# Substitutions in a nanobody against a bacterial Se/S carrier-like protein

The starting design was a 113-residue nanobody modelled against a putative Se/S carrier protein-like domain-containing protein from bacteria.

Target: MKTTTKECHSTGSYVAIFLSIHYVLKAEQLLKAGGIPLDVVPVPREISGDCGMAITFAPAQLAEVQSILGAADIAIARIFCKEAEGSYREIPWKEQ

Starting design: DVQLQASGGGSVQAGGSLRLSCVASQNLPISVIRGWYRQVPGSQRERVALIYNDFIDYAGSVEGRFTISRDNAKNSIYLQMNNLKPEDSAVYYCRAARRNDYWGQGTQVTVSS

A model of the two together, with the target as the first chain:
């Protein structure tokens, strides 16, 4: 059986999509307050044709990101892994 | 285990002020996220204010009227509520969260017309 990877490789980056720019800005401020290295970038066109912003962070940070955002009741709507070769793979994600 | 004790609720006429306090039974790391929530019977709890290091956020309905603050020496957070409105009436709960999730017992705020 071929298993779909549920995580991002250490050489990749997570790309987190939020419901609106409002949530992106709050999440950015909150994660920065928690010392999480991150970047705010335009949502890649491969993921969506709409304009928008996303937050990227290293795979090692996922657990801490989940902990901080969960404690602040901020939901990640969708999350992708940007692979080392530049392609995007959606990670199964359920809020709860 | 950590216990949170909320106090400072009461009855006040519209336009009045109240100050809520929430004391933790032991020191909490600064990395713990603290906040105030409120609940009207039959509804879900809603976040009113949140504080985490230098980050502070308010619900739109209370912004400009409520101020959250923290006193680490007293293991406490506060909510200064000014210009209170009848729709602010609720049970107010304090919360401390990061790895574990702790809630206070609640303090009733009643604002009359």
């Amino acid at each position: 059986m071929k298993t779909t990877t549920k995580e991002c490789h250490s050489t990749g980056s997570y790309v987190a999509i939020f419901l609106s720019i409002h949530y992106v800005l709050k999440a950015e401020q909150l994660l920065k307050a928690g010392g999480i290295p991150l970047d705010v970038v335009p949502v890649p066109r491969e993921i969506s044709g709409d304009c928008g912003m996303a937050i990227t962070f290293a795979p090692a940070q996922l657990a801490e990101v989940q902990s901080i955002l969960g404690a602040a009741d901020i939901a990640i709507a969708r999350i992708f892994c940007k692979e080392a070769e530049g392609s995007y793979r959606e990670i199964p994600w359920k809020e709860q | 285990d950590v216990q949170l004790q909320a106090s400072g609720g009461g009855s006040v006429q519209a336009g009045g002020s109240l100050r809520l306090s929430c004391v933790a039974s032991q020191n909490l790391p600064i990395s713990v996220i603290r906040g105030w929530y409120r609940q009207v019977p039959g509804s879900q709890r809603e976040r009113v204010a949140l504080i985490y290091n230098d980050f502070i956020d308010y619900a739109g309905s209370v912004e400009g009227r409520f101020t959250i603050s923290r006193d680490n020496a007293k293991n406490s957070i506060y909510l200064q509520m000014n210009n209170l409105k009848p729709e602010d009436s609720a049970v107010y709960y304090c919360r401390a969260a990061r790895r574990n999730d702790y809630w206070g017992q609640g303090t009733q705020v009643t604002v009359s017309s």

The nanobody sat across two helical stretches of the target. CDR2 covered the target's Lys26 to Gly34, while CDR1 and CDR3 met the stretch from Glu64 to Ala71. The binder's framework residues Tyr37 and Arg47, together with Arg95 of CDR3, engaged the target's Asp73 in an adjoining loop. Numbering is sequential along each chain.

All structures and binding outcomes here came from computation, and none was measured. Each variant was built on and compared with the reference, the best design up to that point.

## 1. I33V/Y52F

In CDR1, Ile33 packed against the target's Ile68 and Ala71; in CDR2, Tyr52 covered the target's Leu30, Ala33 and Gly34. Carrying I33V/Y52F, the binder was predicted to attach more firmly, and it became the reference. Val33 kept only Ala71, while Phe52 retained the tyrosine's partners. The binder's Tyr37 and Arg95 gained packing on the target's Asp73 and Ala71, respectively. The nonpolar patch may suit a ring without a hydroxyl, but neither substitution could be credited alone.

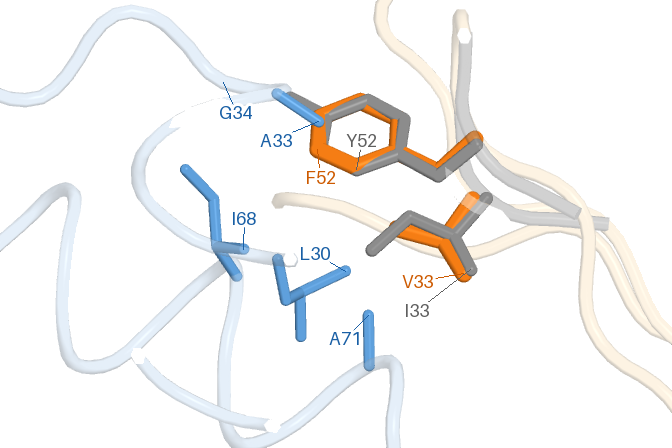
Y52F and I33V beside the target's Leu30, Ala33, Gly34, Ile68 and Ala71, with old side chains gray, new ones orange and target residues blue. Dashes in these pictures mark polar contacts in a single prediction; the text follows the consensus of the predictions, so the two can differ.

## 2. L50V/F55Y/A97I

Leu50 rested on the target's Ala72, Phe55 on Gln29 and Leu30, and Ala97 on Ala71. When L50V/F55Y/A97I was put into the binder, predicted affinity fell sharply. No reliable pose emerged. Shortening position 50 may have left a gap, or enlarging position 97 may have crowded the target helix.

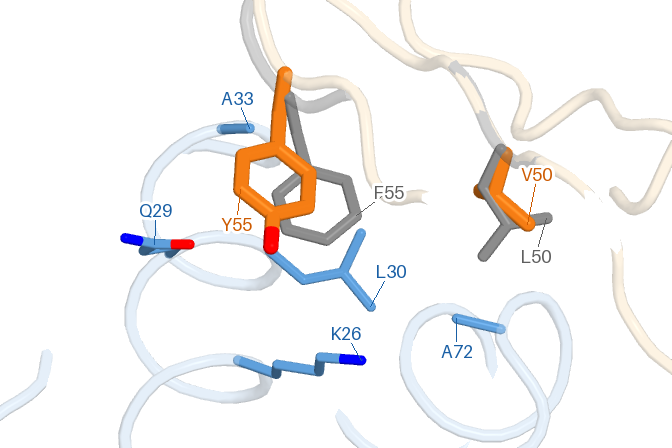
F55Y and L50V, laid onto the reference pose, near the target's Gln29, Leu30 and Ala72.

## 3. I30P/F55Y/R99Y

Ile30 in CDR1 had no lasting contact, Phe55 lay on the target's Gln29 and Leu30, and Arg99 in CDR3 formed a salt bridge with Glu64 and a backbone hydrogen bond to Ser67. Introduced into the reference, I30P/F55Y/R99Y produced a predicted gain in binding, and all three were carried forward.

Pro30 stayed clear of the target, Tyr55 kept the same packing, and Tyr99 hydrogen-bonded to Glu64 while resting on Ser67. The binder's Phe52 now reached the target's Ile68, and Arg98 packed on Ser67. The added packing may explain the gain. F55Y alone was unlikely to have caused the previous loss.

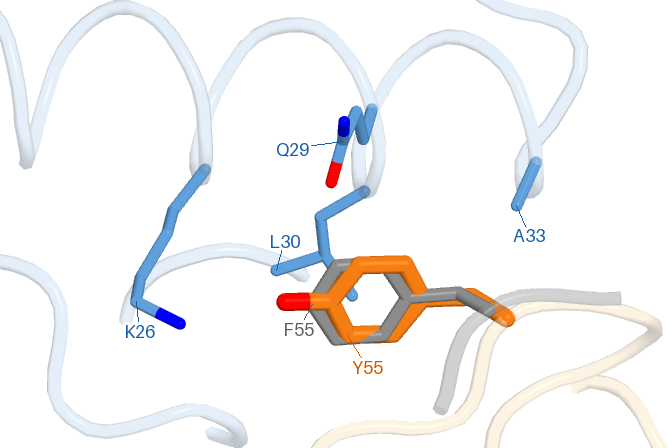
F55Y beside the target's Lys26, Gln29, Leu30 and Ala33.

## 4. F52A/Y99S

Phe52 spanned the target's Leu30, Ala33, Gly34 and Ile68, and Tyr99 engaged Glu64 and Ser67. After F52A/Y99S, the modelled binder held on more loosely than the reference. Ala52 reached only Ala33, and Ser99 merely grazed the target. The binder's Val33 shifted from the target's Ala71 to Leu30 and Ile68, while Tyr37 and Arg47 lost hydrogen bonds. That rearrangement apparently could not replace two rings.

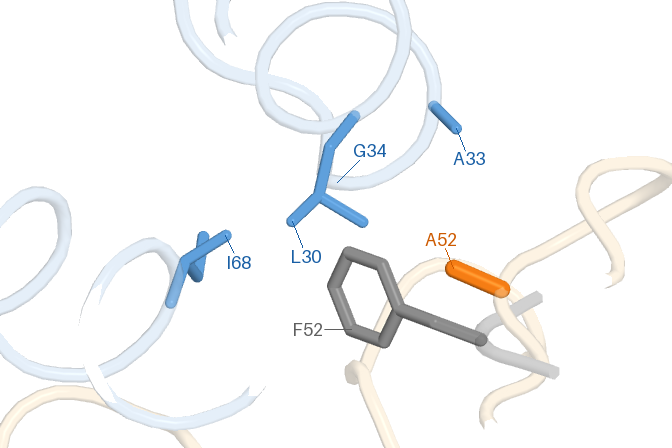
F52A beside the target's Leu30, Ala33, Gly34 and Ile68.

## 5. V33T/L50F/N53D

Val33 touched the target's Ala71, Leu50 touched Ala72, and Asn53 hydrogen-bonded to the backbone of Ala33. With V33T/L50F/N53D in place, the binder was predicted to underperform the reference by far, and it had no dependable pose. Added polarity at 33, bulk at 50 or charge at 53 could each have been responsible.

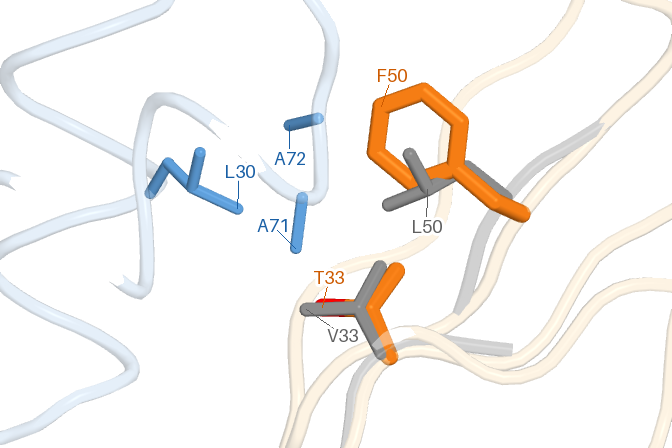
L50F and V33T, laid onto the reference pose, near the target's Leu30, Ala71 and Ala72.

## 6. R95T

Arg95 formed a salt bridge with the target's Asp73 and a hydrogen bond to the backbone of Ala71. The computed effect of R95T on binding was strongly detrimental, leaving no convincing pose. Threonine is short and uncharged, so it probably could supply neither interaction.

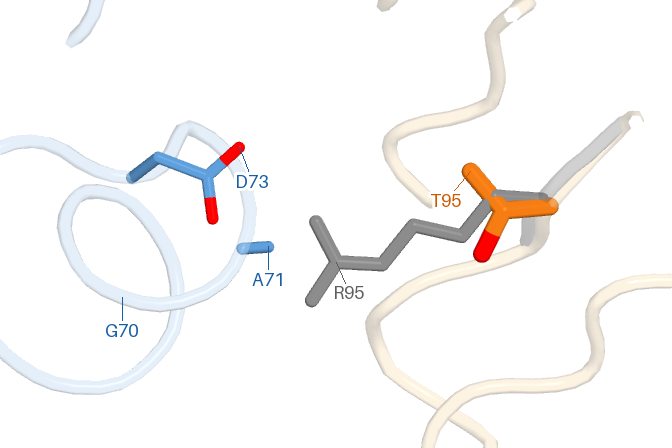
R95T, laid onto the reference pose, near the target's Gly70, Ala71 and Asp73.

## 7. N53H/D57T

In CDR2, Asn53 bonded to the backbone of the target's Ala33, and Asp57 paired with Lys26. Carrying N53H/D57T, the binder was expected to attach far less firmly. His53 packed against Ala33, but Thr57 made no lasting contact. The lost salt bridge was a plausible cause, though it was not isolated.

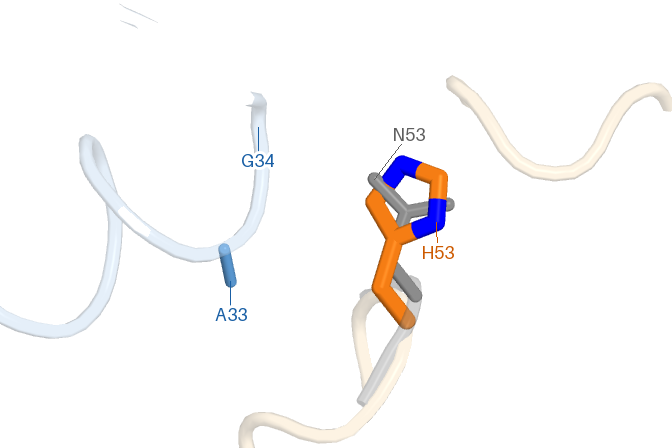
N53H beside the target's Ala33 and Gly34.

## 8. D57F

This substitution changed only Asp57, the partner of the target's Lys26. When D57F was introduced, predicted affinity dropped steeply, and the binder could not be placed reliably. As with threonine, the negative charge was gone, suggesting that this lysine needed an acidic partner, although the ring's bulk may also have hurt.

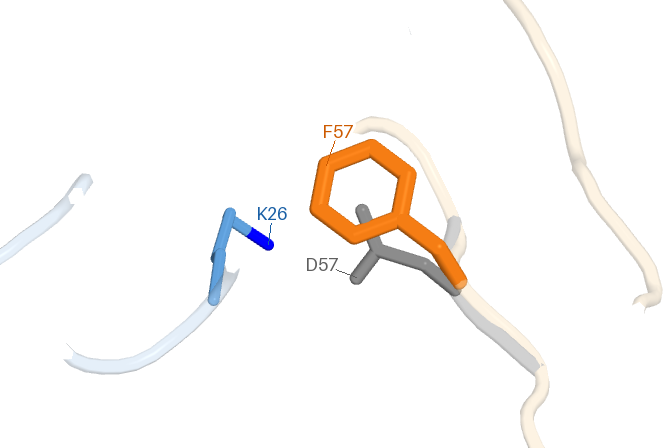
D57F, laid onto the reference pose, near the target's Lys26.

## 9. N53Y

Asn53 contributed a hydrogen bond to the backbone of the target's Ala33. Introduced into the reference, N53Y produced a gain in modelled binding, and the variant became the new reference. Tyr53 gave up the bond and packed on Ala33 and Gly34. Such small residues leave a helix surface open to a flat ring, and covering it was probably worth more than the bond.

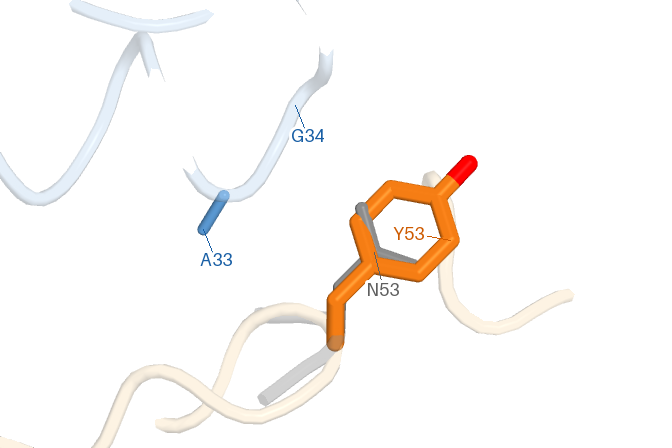
N53Y beside the target's Ala33 and Gly34.

## 10. R98G

Arg98 in CDR3 formed a salt bridge with the target's Glu64, hydrogen-bonded to Ser67 and packed on Ser67 and Ile68. After R98G, the binder was predicted to hold on more loosely. Gly98 only brushed Ser67, and the neighboring Tyr99 lost its bond to Glu64. The arginine seemed both to grip the helix and to position its neighbor.

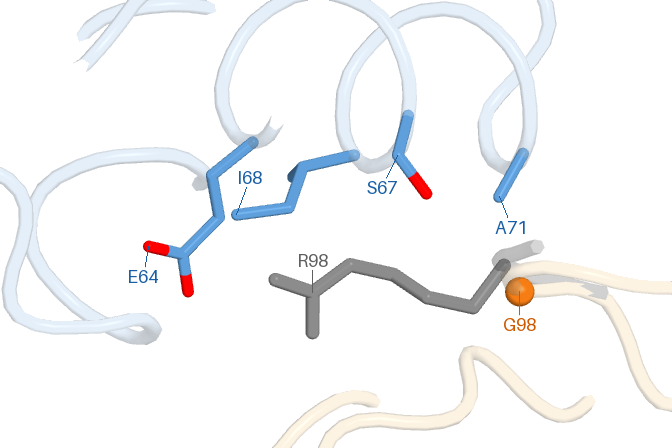
R98G beside the target's Glu64, Ser67, Ile68 and Ala71.

## 11. F52L

Phe52 bridged the two target helices, touching Leu30, Ala33, Gly34 and Ile68. With F52L in place, the binder fell far short of the reference in the prediction. Leu52 kept only Ala33 and Gly34, and the binder's Tyr37 and Arg98 lost bonds to the target's Asp73 and Ser67. A ring's reach seemed to matter, although the contacts did not explain why leucine fared worse than the alanine-containing variant.

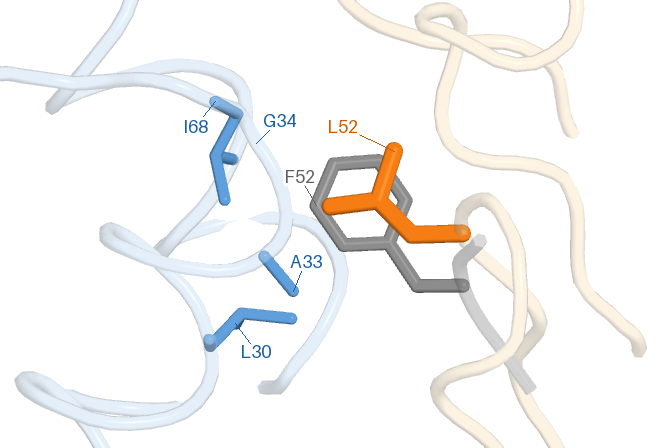
F52L beside the target's Leu30, Ala33, Gly34 and Ile68.

## 12. Y53T/D54Y/Y55V

Tyr53 covered the target's Ala33 and Gly34, Asp54 had no regular partner, and Tyr55 covered Gln29 and Leu30. The predicted effect of Y53T/D54Y/Y55V was severely detrimental. All three new residues converged on Ala33, with Thr53 bonding to its backbone. Giving up the broader coverage of this helix probably outweighed those contacts.

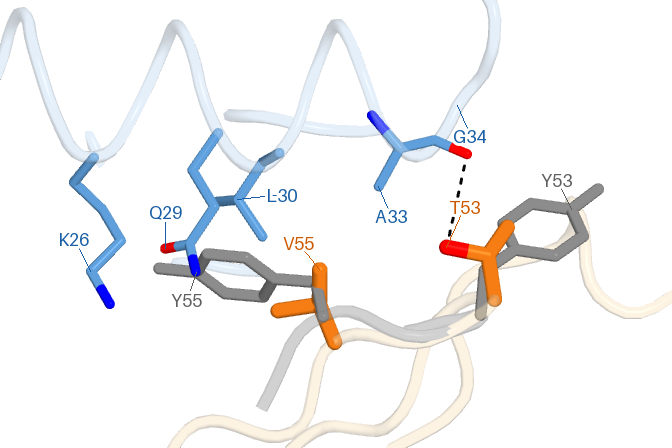
Y55V and Y53T beside the target's Gln29, Leu30, Ala33 and Gly34.

## 13. R98Y/Y99I

Arg98 and Tyr99 both engaged the target's Glu64 and Ser67. Carrying R98Y/Y99I, the binder was predicted to attach less firmly. Neither replacement kept a stable contact. Arg47 gained a salt bridge with the target's Asp73, but this apparently did not offset the disengaged CDR3 tip.

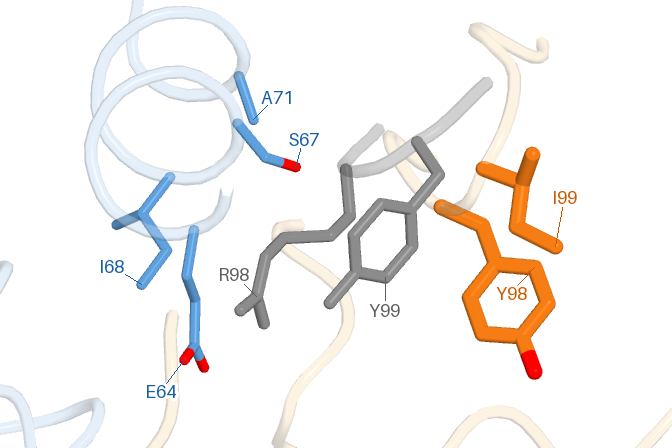
R98Y and Y99I beside the target's Glu64, Ser67, Ile68 and Ala71.

## 14. F52Y/R98G/Y99S

Phe52 lay between the target helices, while Arg98 and Tyr99 held the target's Glu64 and Ser67. When F52Y/R98G/Y99S was put in, computed affinity fell. Tyr52 preserved the phenylalanine's contacts, whereas Gly98 scarcely reached Ser67 and Ser99 had no steady partner. The loss therefore more likely arose in CDR3.

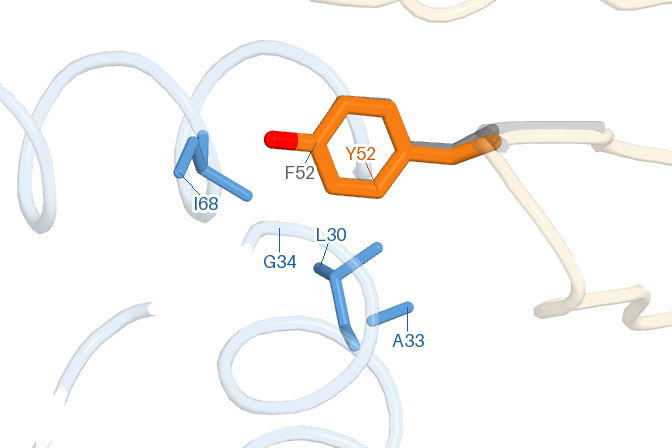
F52Y beside the target's Leu30, Ala33, Gly34 and Ile68.

## 15. R98I

Arg98 offered polar bonds to the target's Glu64 and Ser67 as well as packing on Ser67 and Ile68. Introduced into the reference, R98I produced a predicted loss in binding. Ile98 packed only on Ser67, and Tyr99 again lost its bond to Glu64. Nonpolar bulk seemed no replacement for arginine's length and charge.

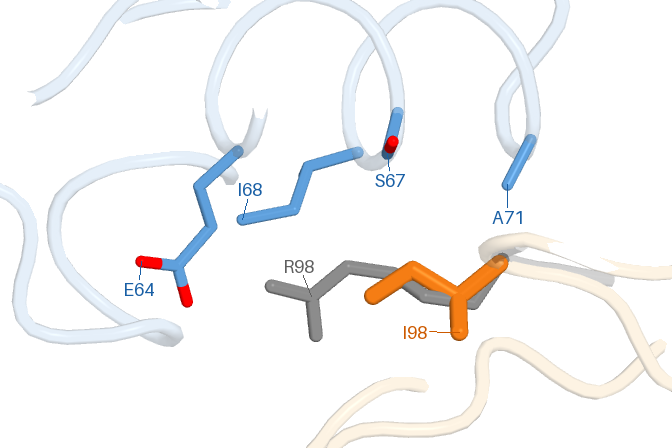
R98I beside the target's Glu64, Ser67, Ile68 and Ala71.

## 16. Y53D/R98L/Y99G

Tyr53 lay over the target's Ala33 and Gly34, and Arg98 and Tyr99 met Glu64 and Ser67. After Y53D/R98L/Y99G, the binder was expected to hold on far more loosely, and no trustworthy pose remained. Weakening its grip on both helices at once was the likely cause.

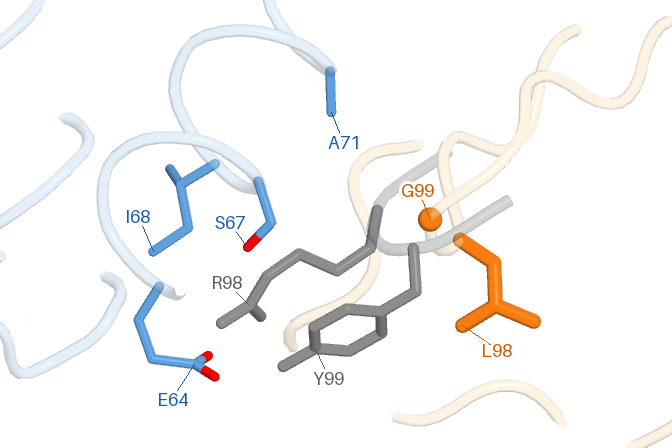
R98L and Y99G, laid onto the reference pose, near the target's Glu64, Ser67 and Ile68.

## 17. D54L/R98E/Y99L

Asp54 had no persistent contact, whereas Arg98 and Tyr99 both bonded to the target's Glu64. With D54L/R98E/Y99L in place, the modelled binder greatly underperformed the reference. Leu54 found no partner, Glu98 made only a backbone hydrogen bond to Ser67, and Leu99 just skimmed that serine. Repulsion between Glu98 and the target's Glu64 may have deepened the loss.

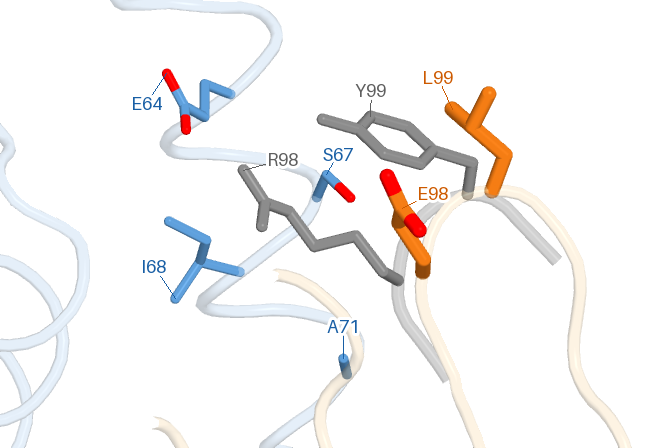
R98E and Y99L beside the target's Glu64, Ser67, Ile68 and Ala71.

## 18. D57Q/R98E/Y99Q

Asp57 paired with the target's Lys26, while Arg98 and Tyr99 engaged Glu64. The predicted effect of D57Q/R98E/Y99Q was strongly detrimental, with no reliable pose. Neutralizing one charge and reversing another presumably broke salt bridges on both helices.

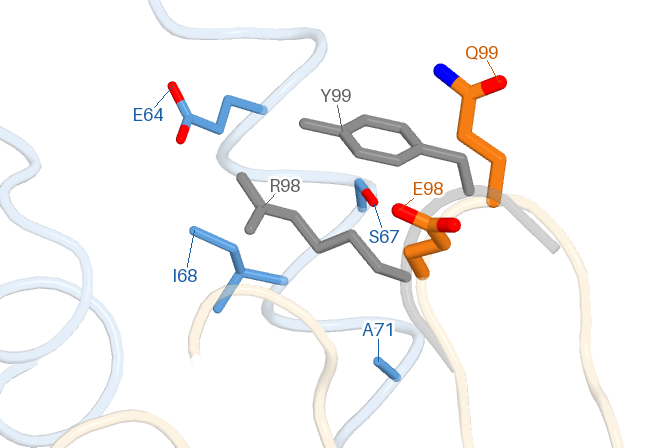
R98E and Y99Q, laid onto the reference pose, near the target's Glu64, Ser67 and Ile68.

## 19. Y53A/D54V

Tyr53 packed on the target's Ala33 and Gly34, and Asp54 had no steady contact. Carrying Y53A/D54V, the binder was predicted to attach much less firmly and adopted no clear pose. Alanine offered neither tyrosine's ring nor asparagine's hydrogen bond, though Val54 may also have disturbed the loop.

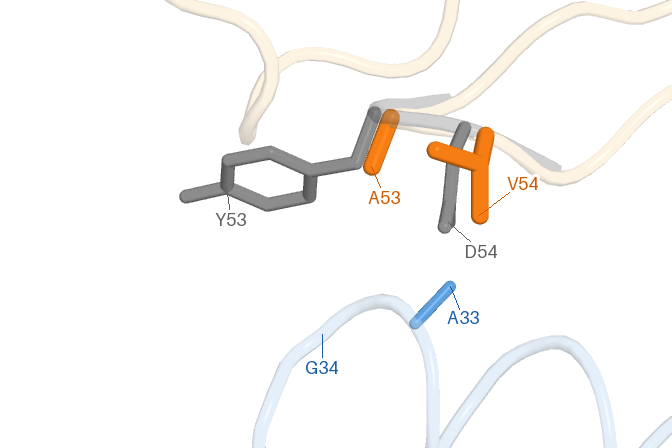
Y53A and D54V, laid onto the reference pose, near the target's Ala33 and Gly34.

## The best design and the target's preferences

Variant 9, carrying I30P/I33V/Y52F/N53Y/F55Y/R99Y, was the best overall. It was predicted to bind far better than the starting design, with a confidently modelled interface.

Final design: DVQLQASGGGSVQAGGSLRLSCVASQNLPPSVVRGWYRQVPGSQRERVALIFYDYIDYAGSVEGRFTISRDNAKNSIYLQMNNLKPEDSAVYYCRAARYNDYWGQGTQVTVSS

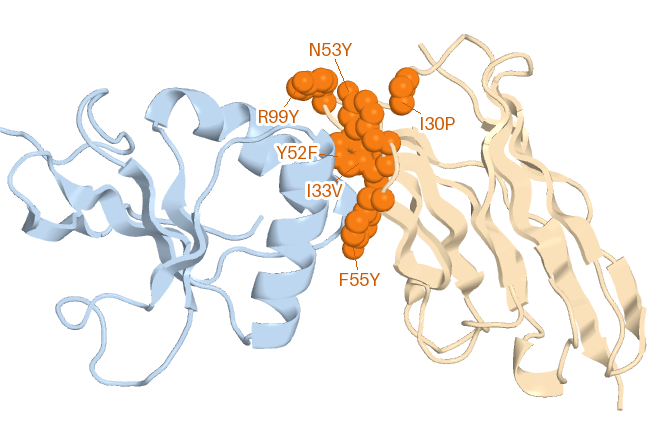
The final complex, with the target pale blue, the binder pale orange and side chains that differ from the start as orange spheres.

The predictions favored aromatic side chains in CDR2: Phe52 spanning the target's Leu30, Ala33, Gly34 and Ile68, Tyr53 over Ala33 and Gly34, and a ring at 55 over Gln29 and Leu30. The binder's Val33, Leu50 and Ala97 supplied nonpolar packing on the target's Ala71 and Ala72, though none was tested alone.

Around this center, the predictions favored complementary charges: the binder's Asp57 for the target's Lys26, Arg95 for Asp73, and Arg98 for Glu64, supported by a hydrogen bond from Tyr99. They disfavored removing or reversing those charges, replacing the ring at 52 with an aliphatic side chain, and combinations that stripped the rings from 53, 55 or 99.